# Mutating a minibinder against bacterio-opsin activator

The target is bacterio-opsin activator from Haloferacales, an order of salt-loving archaea; the sequence shown may be a single domain of the protein.

Target sequence: MKYARLRVHHDPERRHPMHSFEMHHDDIERATLLHWNTVLDGTNAMVFRIRGDPEPFRAKLDARAATVAYALTDPVDGVFYCCVRDRATDADRRYIDAFARGTLVVVPPVAFEPDGTTRVTLVGTPADIDAAVEALPAGMRATVESVGPYRRRAGPSGPRLTDRQREAVAAAVDCGYYDSPREGTVADVAAALDVAPGTAAEHLRKAEATLMRRAVGGATDA

The binder is a helical miniprotein of 65 residues.

Starting binder sequence: MPTLTAFLYGMAFFRKYGDEKKLKKFIIKEIGVSEEQADIIVDIIAENYDEYDELYGPFIDKFLN

Co-folded model of the target and the binder:
Amino acid sequence: MKYARLRVHHDPERRHPMHSFEMHHDDIERATLLHWNTVLDGTNAMVFRIRGDPEPFRAKLDARAATVAYALTDPVDGVFYCCVRDRATDADRRYIDAFARGTLVVVPPVAFEPDGTTRVTLVGTPADIDAAVEALPAGMRATVESVGPYRRRAGPSGPRLTDRQREAVAAAVDCGYYDSPREGTVADVAAALDVAPGTAAEHLRKAEATLMRRAVGGATDA
Amino acid sequence: MPTLTAFLYGMAFFRKYGDEKKLKKFIIKEIGVSEEQADIIVDIIAENYDEYDELYGPFIDKFLN
Repeated sequence: MKYARLRVHHDPERRHPMHSFEMHHDDIERATLLHWNTVLDGTNAMVFRIRGDPEPFRAKLDARAATVAYALTDPVDGVFYCCVRDRATDADRRYIDAFARGTLVVVPPVAFEPDGTTRVTLVGTPADIDAAVEALPAGMRATVESVGPYRRRAGPSGPRLTDRQREAVAAAVDCGYYDSPREGTVADVAAALDVAPGTAAEHLRKAEATLMRRAVGGATDA
Repeated sequence: MPTLTAFLYGMAFFRKYGDEKKLKKFIIKEIGVSEEQADIIVDIIAENYDEYDELYGPFIDKFLN
């Protein structure tokens, strides 16, 4: 069982109309499909994260006959989210069918690049991954950007937390200990874990050390 | 595709608890993948957590919490 990160190239007539819209509008920088659900009534439910201006995107959704319903969030730092339900089109079906093979799992997200390519992550057997690439319909082709078993470095497990450290970090997040401004305390974490405050502080310090070392590649020569 | 419906809730679960073992169980149960597939999916999410948190976090905070 392996993973593959693919870049999928689409001839213009095979590209999803909303992807073509992104490519031709300066006000849309990037669209990422975070979640989708194929509904039995012939509709799709999708969640997109979009960097760009929501108004041209809203106008396109309003004009598109396939759109059943949508909701956009207000932009924060140039990013908004779109929940959309639309009628499944032949373009949608062809895209889904390209990767509906054997043991394959499409791991979100799916990135719709401004250059007209799509980035996707697959998990499956090498045979099923190769078969899916070779079986892409005319007007679609894929290049493999990376493959392998996605394994952490060999040897001592690097940036992993113990169960108690993980519980401590989860409690700290829940109570707002890591918020700015801080909304929770070590005492709140200790209460959640049913331990002394000194014990909670030790768990958090060790967890933070582990996560920070992972962020910079560990305690090597850097 | 059944694996995609539960992914968003799996991410919400992982953001809240940070528990890779619980995330793996969630992925197997709710998405219906094999244990080996789930191991790889969990590894992808854990090793790229900052990217996943940036992409999914604001949406999860607004609509699932």

The site spans target strands bearing Leu34, His35, Val47, Arg49 and Tyr81, a loop running through Val105 to Pro109, and another loop containing Tyr150 and Arg152. The binder meets it mainly with its first and third helices.

All structures and binding effects here come from computation, not from measurement. Each trial makes a mutation in the reference, the best design so far, and is compared with it. The starting binder is the first reference.

## Trial 1: L4K

Binder Leu4, in the first helix, hydrogen-bonds through its backbone to target His35. What happens when it becomes a positively charged lysine?

Result: The mutation is predicted to be neutral, and Leu4 stays. Lys4 keeps the hydrogen bond, which needs no particular side chain, and also touches target Asn37. The binder moves, losing links to target Tyr150 and Arg152 at no evident net cost.

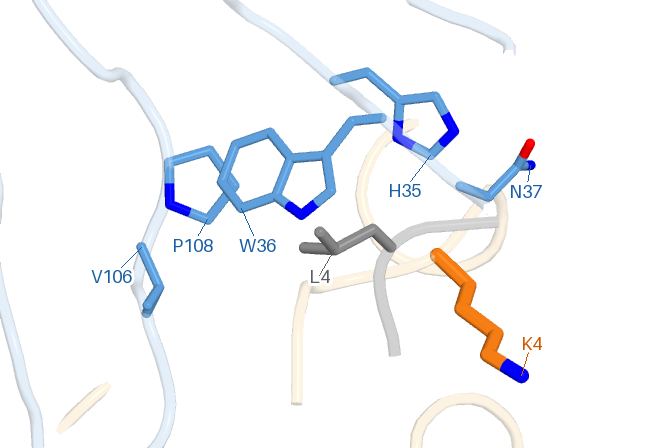
L4K near target His35, Trp36 and Asn37, with the old side chain gray, the new one orange and target residues blue. In every panel, a dashed line is a polar contact in that particular model; the description keeps to bonds found in a majority of the models.

## Trial 2: G18Y

Binder Gly18 lies in a loop and has no lasting contact with the target. How does a large aromatic side chain fare here?

Result: The ranking hardly moves, so the reference stands. Tyr18 only grazes target Arg166, probably too lightly to matter.

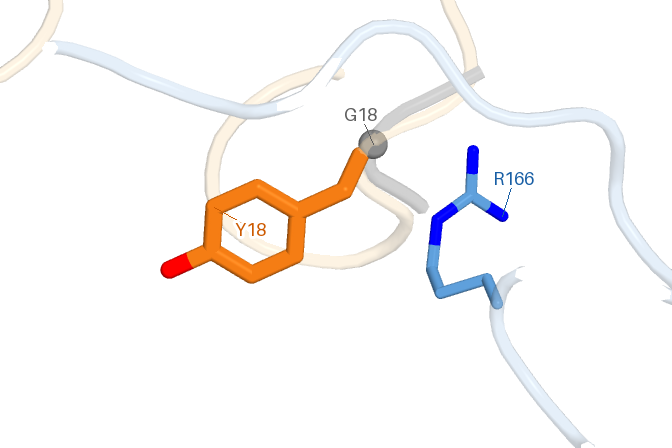
G18Y beside target Arg166.

## Trial 3: L55I

In the third helix, binder Leu55 rests against target Arg49 and Pro109, and its backbone hydrogen-bonds to target Tyr81. What does its isomer, isoleucine, do?

Result: The calculation disfavors it, and leucine remains. Ile55 keeps the Arg49 and Tyr81 contacts but trades Pro109 for Leu34, while the repositioned binder loses its salt bridges to target Arg152. Isoleucine branches closer to the backbone, so it may fit this surface, or the helix itself, less comfortably.

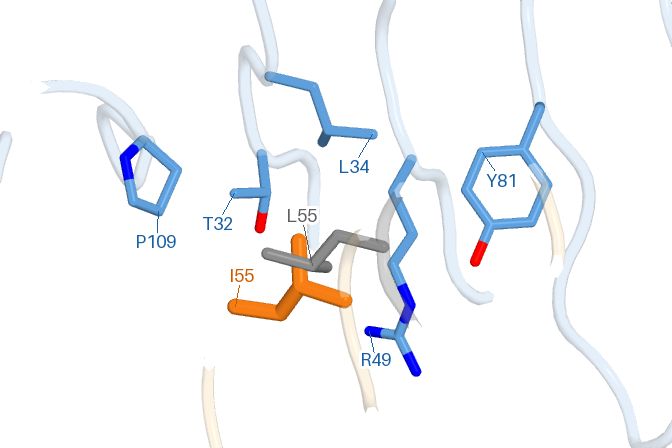
L55I among target Leu34, Arg49, Tyr81 and Pro109.

## Trial 4: Y56D

Binder Tyr56, also in the third helix, lies against target Leu34 and hydrogen-bonds to its backbone. What follows if it becomes aspartate?

Result: A large predicted loss follows, and the mutation is dropped. Asp56 makes no stable target contact, and the binder settles differently, losing hydrogen bonds to target Pro108 and Tyr150. A short, charged side chain probably can neither cover the nonpolar leucine nor reach the backbone as the tyrosine does.

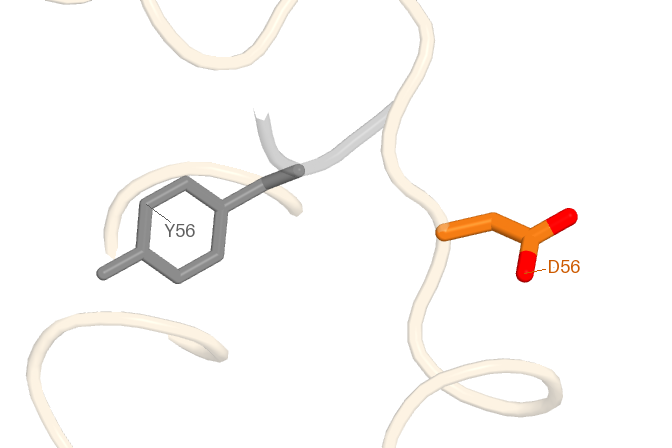
Y56D, with the old binder superimposed on the new pose and no target residue near enough to draw.

## Trial 5: D19M

Binder Asp19 is a loop residue with no consistent target partner. Does exchanging its charge for a flexible, nonpolar methionine make a difference?

Result: No real change is predicted, and Asp19 is retained. Met19 does reach target Arg166, but this contact outside the main site seems to add little.

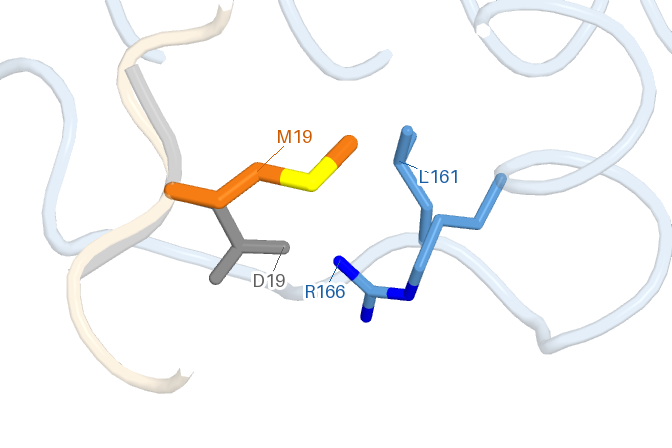
D19M near target Leu161 and Arg166, with the old binder superimposed on the new pose.

## Trial 6: K21W

Binder Lys21, in the second helix, does not engage the target. What does a bulky tryptophan do in its place?

Result: The variant ranks level with the reference and is set aside. Trp21 finds no regular partner either. The binder shifts, and the hydrogen bond from its Asn48 to target Tyr150 disappears without an apparent net penalty.

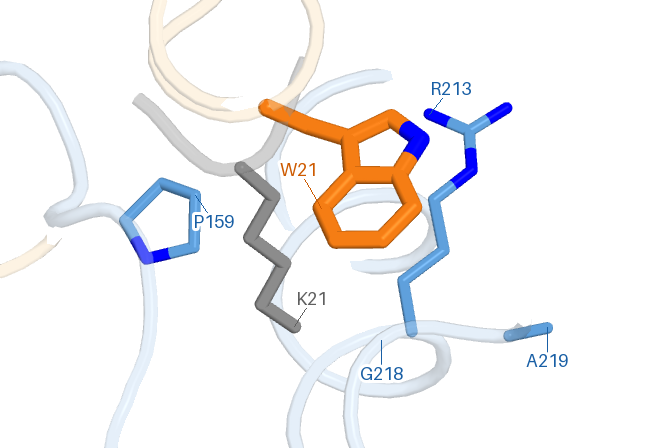
K21W near target Pro159, Arg213, Gly218 and Ala219, with the old binder superimposed on the new pose.

## Trial 7: N48I

Binder Asn48, in the third helix, hydrogen-bonds to target Tyr150. How does a nonpolar isoleucine compare?

Result: It is predicted to destabilize the complex, so Asn48 stays. Ile48 merely brushes target Arg5, and binder Ile44 loses Tyr150 as the binder moves. The missing hydrogen bond is an incomplete explanation, since L4K and K21W also lose it and rank level. A branched, nonpolar side chain may itself be a poor fit here.

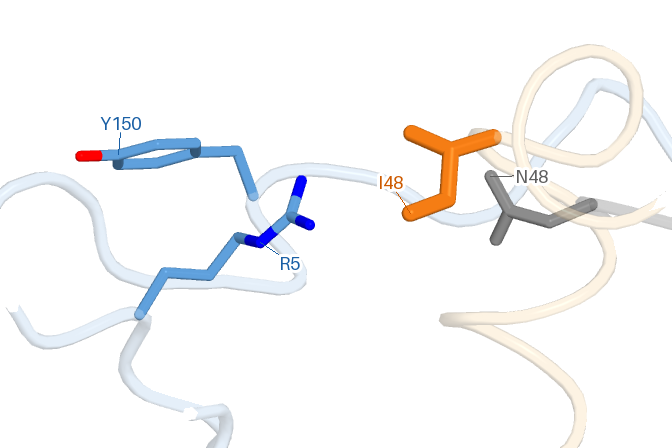
N48I beside target Arg5 and Tyr150.

## Trial 8: K62H

Near the end of the third helix, binder Lys62 leans on target Thr73. What changes with the shorter ring of histidine?

Result: The predicted effect is neutral, leaving the reference as it is. His62 still touches Thr73, which suggests that this contact does not depend on lysine's length or full charge.

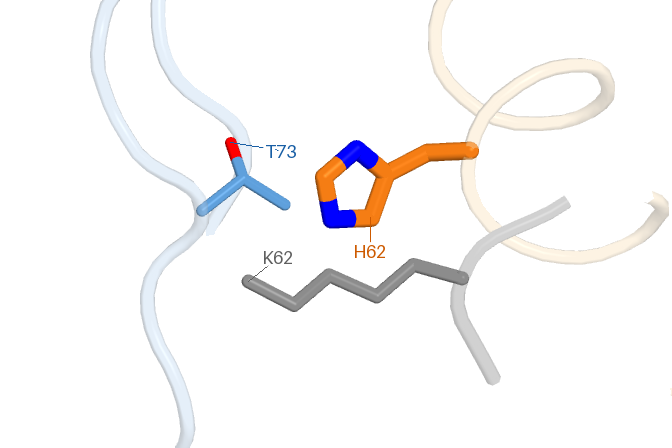
K62H beside target Thr73.

## Trial 9: E54D

Binder Glu54, in the third helix, forms a salt bridge with target Arg49. What happens when the acid is shortened by one carbon?

Result: The calculation has no clear preference, and Glu54 is kept. Asp54 makes the same salt bridge, perhaps because the long, flexible arginine can meet either acid.

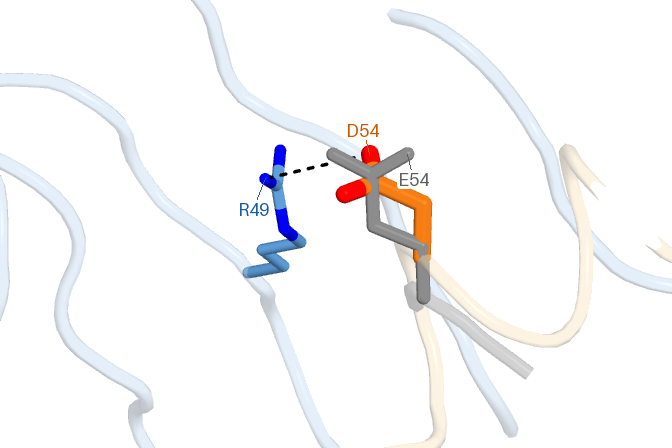
E54D beside target Arg49.

## Trial 10: I45M

Binder Ile45 belongs to the third helix but has no sustained contact with the target. What does unbranched methionine do here?

Result: The mutation is favored by the calculation, and this design becomes the reference. Met45 has no sustained target contact either. The binder repositions, its Glu20 and Asp43 switching salt bridges from target Arg152 to Arg153. The contacts do not explain the predicted gain; an effect on the binder's own packing is one possibility.

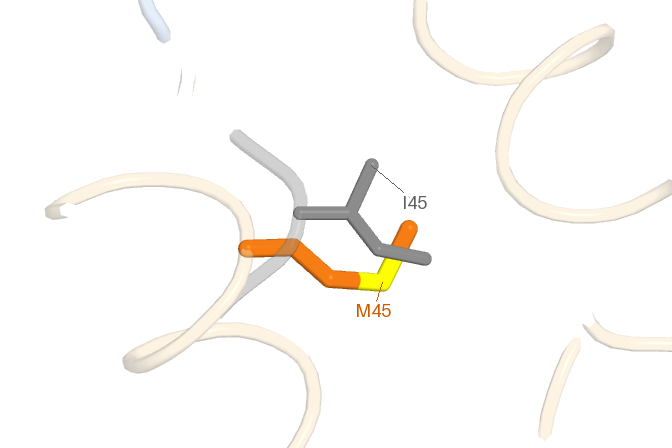
I45M, with no target residue near enough to draw.

## Trial 11: D39E

In the reference, now carrying I45M, binder Asp39 of the third helix touches target Tyr150. How does the longer glutamate fare?

Result: Predicted binding is essentially unchanged, and Asp39 stays. Glu39 loses the contact, and the salt bridges from binder Glu20 and Asp43 to target Arg153 also go. These interactions appear to be dispensable or easily offset.

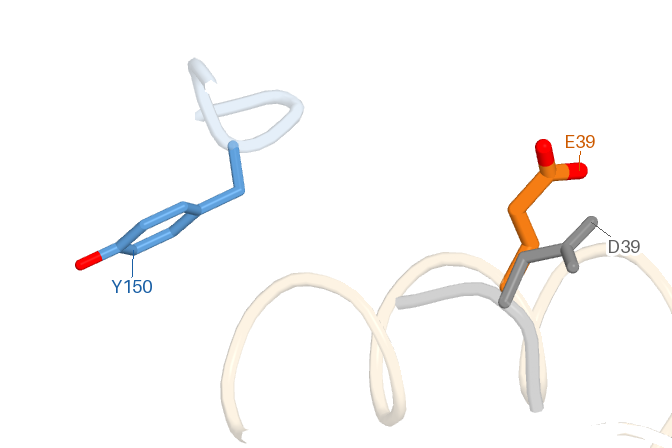
D39E beside target Tyr150.

## Trial 12: F59Y

Binder Phe59, in the third helix, sits against target Val47, Tyr81 and Cys83. What is the effect of adding a hydroxyl to its ring?

Result: The two designs rank about equally, so Phe59 remains. Tyr59 touches the same residues. The shared aromatic ring presumably does the work on this largely nonpolar patch.

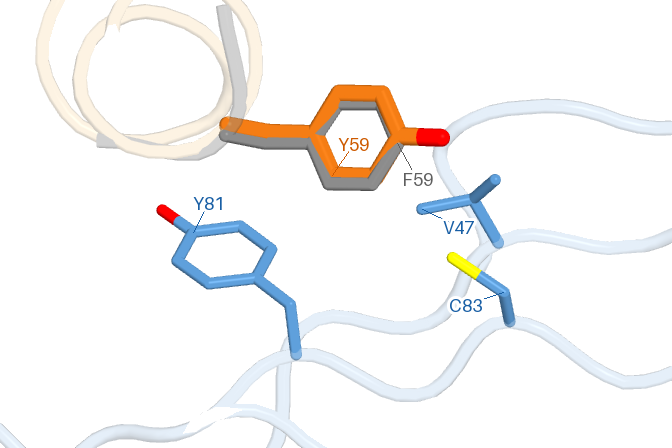
F59Y against target Val47, Tyr81 and Cys83.

## Trial 13: E20G

Binder Glu20, in the second helix, forms a salt bridge with target Arg153. What happens when glycine removes the side chain altogether?

Result: Neither a gain nor a loss is predicted, and the reference holds. Gly20 has no stable contact, while the shifted binder brings its Ile40 to target Pro149 and its Ile44 to target Val107. Either the salt bridge is worth little or the new packing compensates.

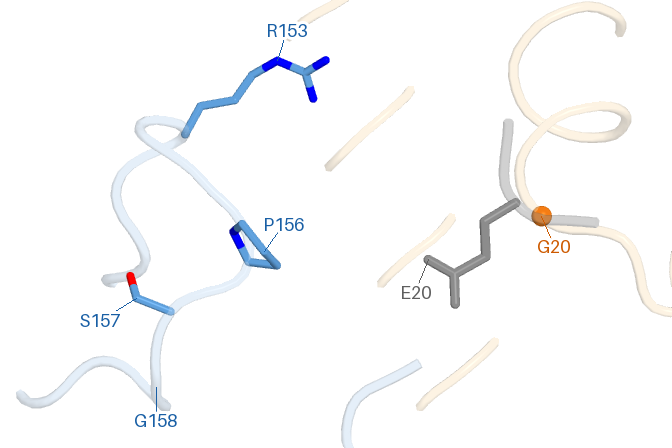
E20G near target Arg153, Pro156, Ser157 and Gly158.

## Trial 14: Y52F

Binder Tyr52, in the third helix, lies against target Pro108 and Pro109 and hydrogen-bonds to the Pro108 backbone. How does the design fare without the hydroxyl?

Result: The mutation comes out neutral in the calculation and is not adopted. Phe52 retains only Pro109, while binder Asp43 gains a salt bridge with target Arg152. The hydrogen bond therefore seems nonessential, at least with a ring still against the proline.

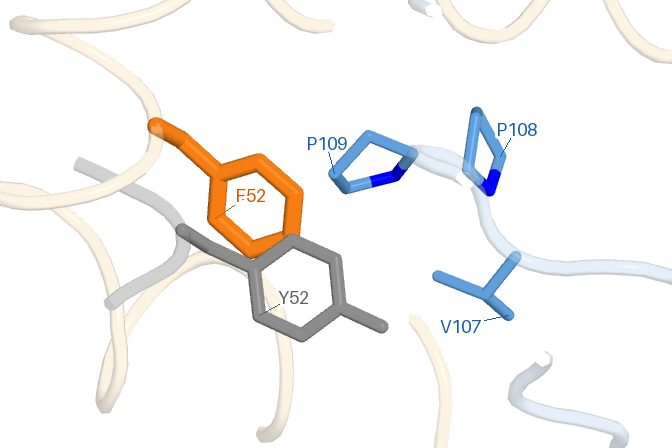
Y52F beside target Val107, Pro108 and Pro109.

## Trial 15: K21V

Binder Lys21 still has no regular target partner. What does a small, branched valine do there?

Result: The ranking stays about the same, and so lysine remains. The binder moves, but Val21 does not engage the target. With tryptophan also predicted to be neutral, this position looks tolerant.

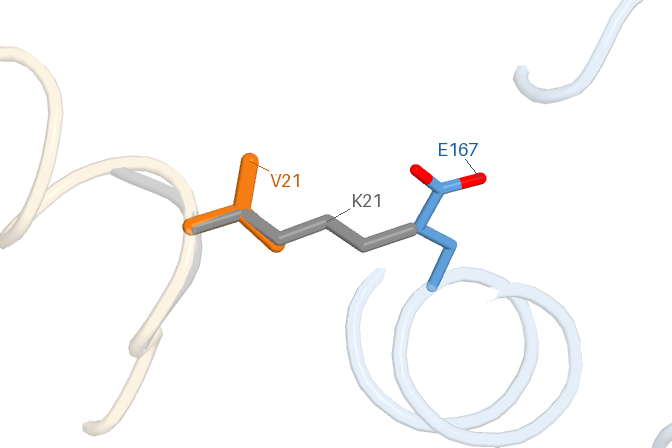
K21V near target Glu167, with the old binder superimposed on the new pose.

## Trial 16: G18A

Binder Gly18, in its loop, again starts without a lasting contact. Does a single methyl group matter?

Result: Alanine is predicted to be neutral and is not carried forward. Ala18 touches target Pro159, and the shifted binder loses salt bridges to target Arg153. As with tyrosine, a peripheral contact from this position seems to bring no net benefit.

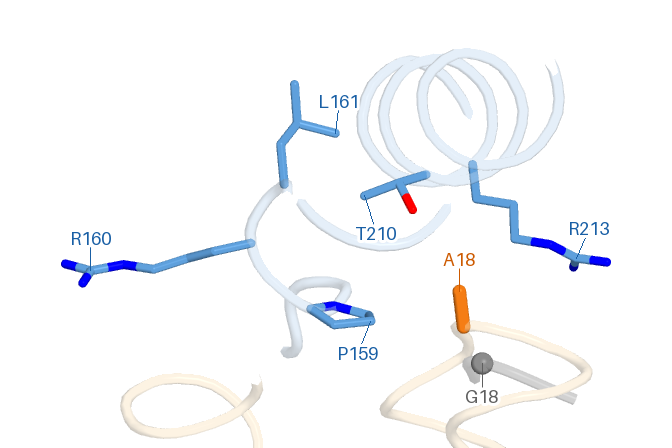
G18A near target Pro159, Arg160 and Leu161.

## Trial 17: Y49K

Binder Tyr49, in the third helix, rests against target Pro159 and Arg160. What follows when lysine replaces the ring?

Result: A gain is predicted, and Y49K joins I45M in the reference. Lys49 has no persistent target contact. The binder moves, bringing its Phe7 against target Val105 and restoring the backbone hydrogen bond from its Leu4 to target His35. Giving up a peripheral contact may let the first helix seat better, though the contacts cannot establish this.

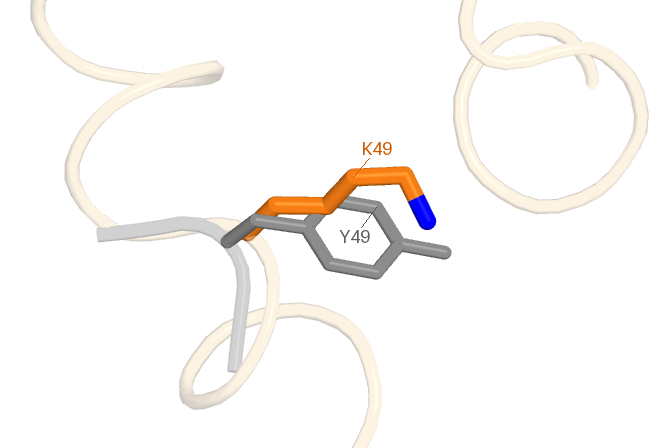
Y49K, with the old binder superimposed on the new pose and no target residue near enough to draw.

## Trial 18: E47N

Binder Glu47, in the third helix, touches target Tyr150, Arg152 and Arg153, forming a salt bridge with Arg153. How does a shorter, uncharged asparagine compare?

Result: E47N is predicted to stabilize the complex and enters the reference. Asn47 touches Arg153 and hydrogen-bonds to it. The binder also shifts: its Leu4 lets go of target Trp36, while its Met1 lies against that residue and makes backbone hydrogen bonds with Trp36 and Asn37. The predicted benefit may come from this distant rearrangement as well as from the local hydrogen bond.

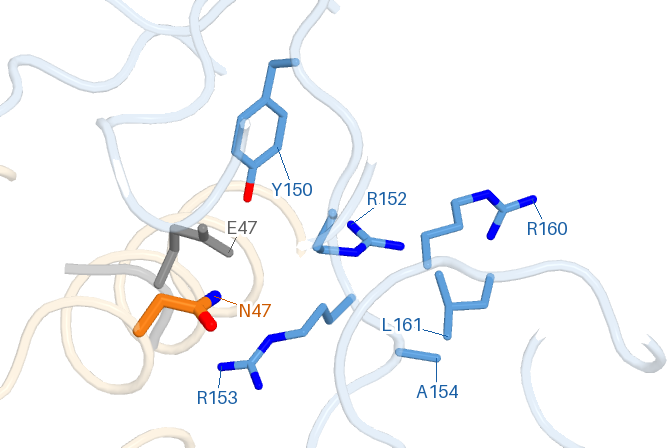
E47N near target Tyr150, Arg152 and Arg153.

## What the target asks of a binder

The best design carries I45M, Y49K and E47N. It ranks far better than the start, and its interface is predicted with confidence.

Final binder sequence: MPTLTAFLYGMAFFRKYGDEKKLKKFIIKEIGVSEEQADIIVDIMANNKDEYDELYGPFIDKFLN

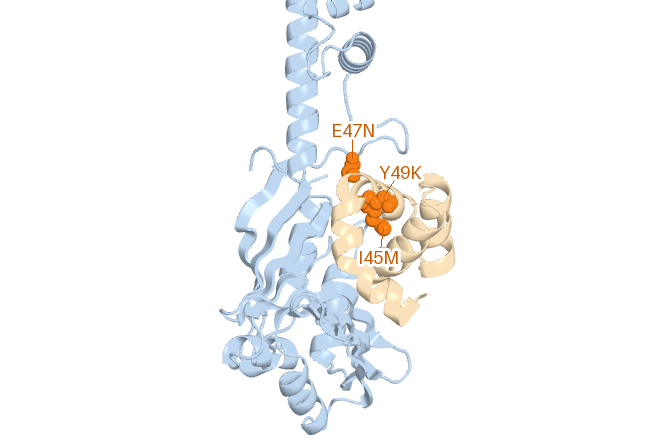
The final complex, with the target pale blue, the binder pale orange and the side chains that differ from the start as orange spheres.

The predictions favor nonpolar and aromatic side chains over the target's strands. The clearest case is binder Tyr56, which covers target Leu34 and hydrogen-bonds to its backbone. Leucine is preferred to isoleucine at binder position 55, while positions 52 and 59 accept either phenylalanine or tyrosine.

In the final model, binder Met1 touches target Trp36, Ile96, Phe99 and Val106, and binder Leu4, Thr5 and Leu8 surround target His35. Binder Phe7, Ile40, Ile41 and Ile44 line the target's Val105 to Pro108 loop. Of these binder positions, only 4 is tested, and it tolerates lysine.

Toward the target's arginine-rich loop, the calculation favors polar residues: asparagine at binder positions 47 and 48, and lysine over tyrosine at 49. Methionine is preferred to isoleucine at 45. Positions 45, 48 and 49 lack stable target contacts in the final model, so their effects are probably indirect.

The substitutions to avoid, by these predictions, are aspartate at 56 above all, then isoleucine at 48 or 55. Individual salt bridges to target Arg152 and Arg153 appear expendable, and none of the changes tried at binder positions 18 to 21 brings a predicted gain.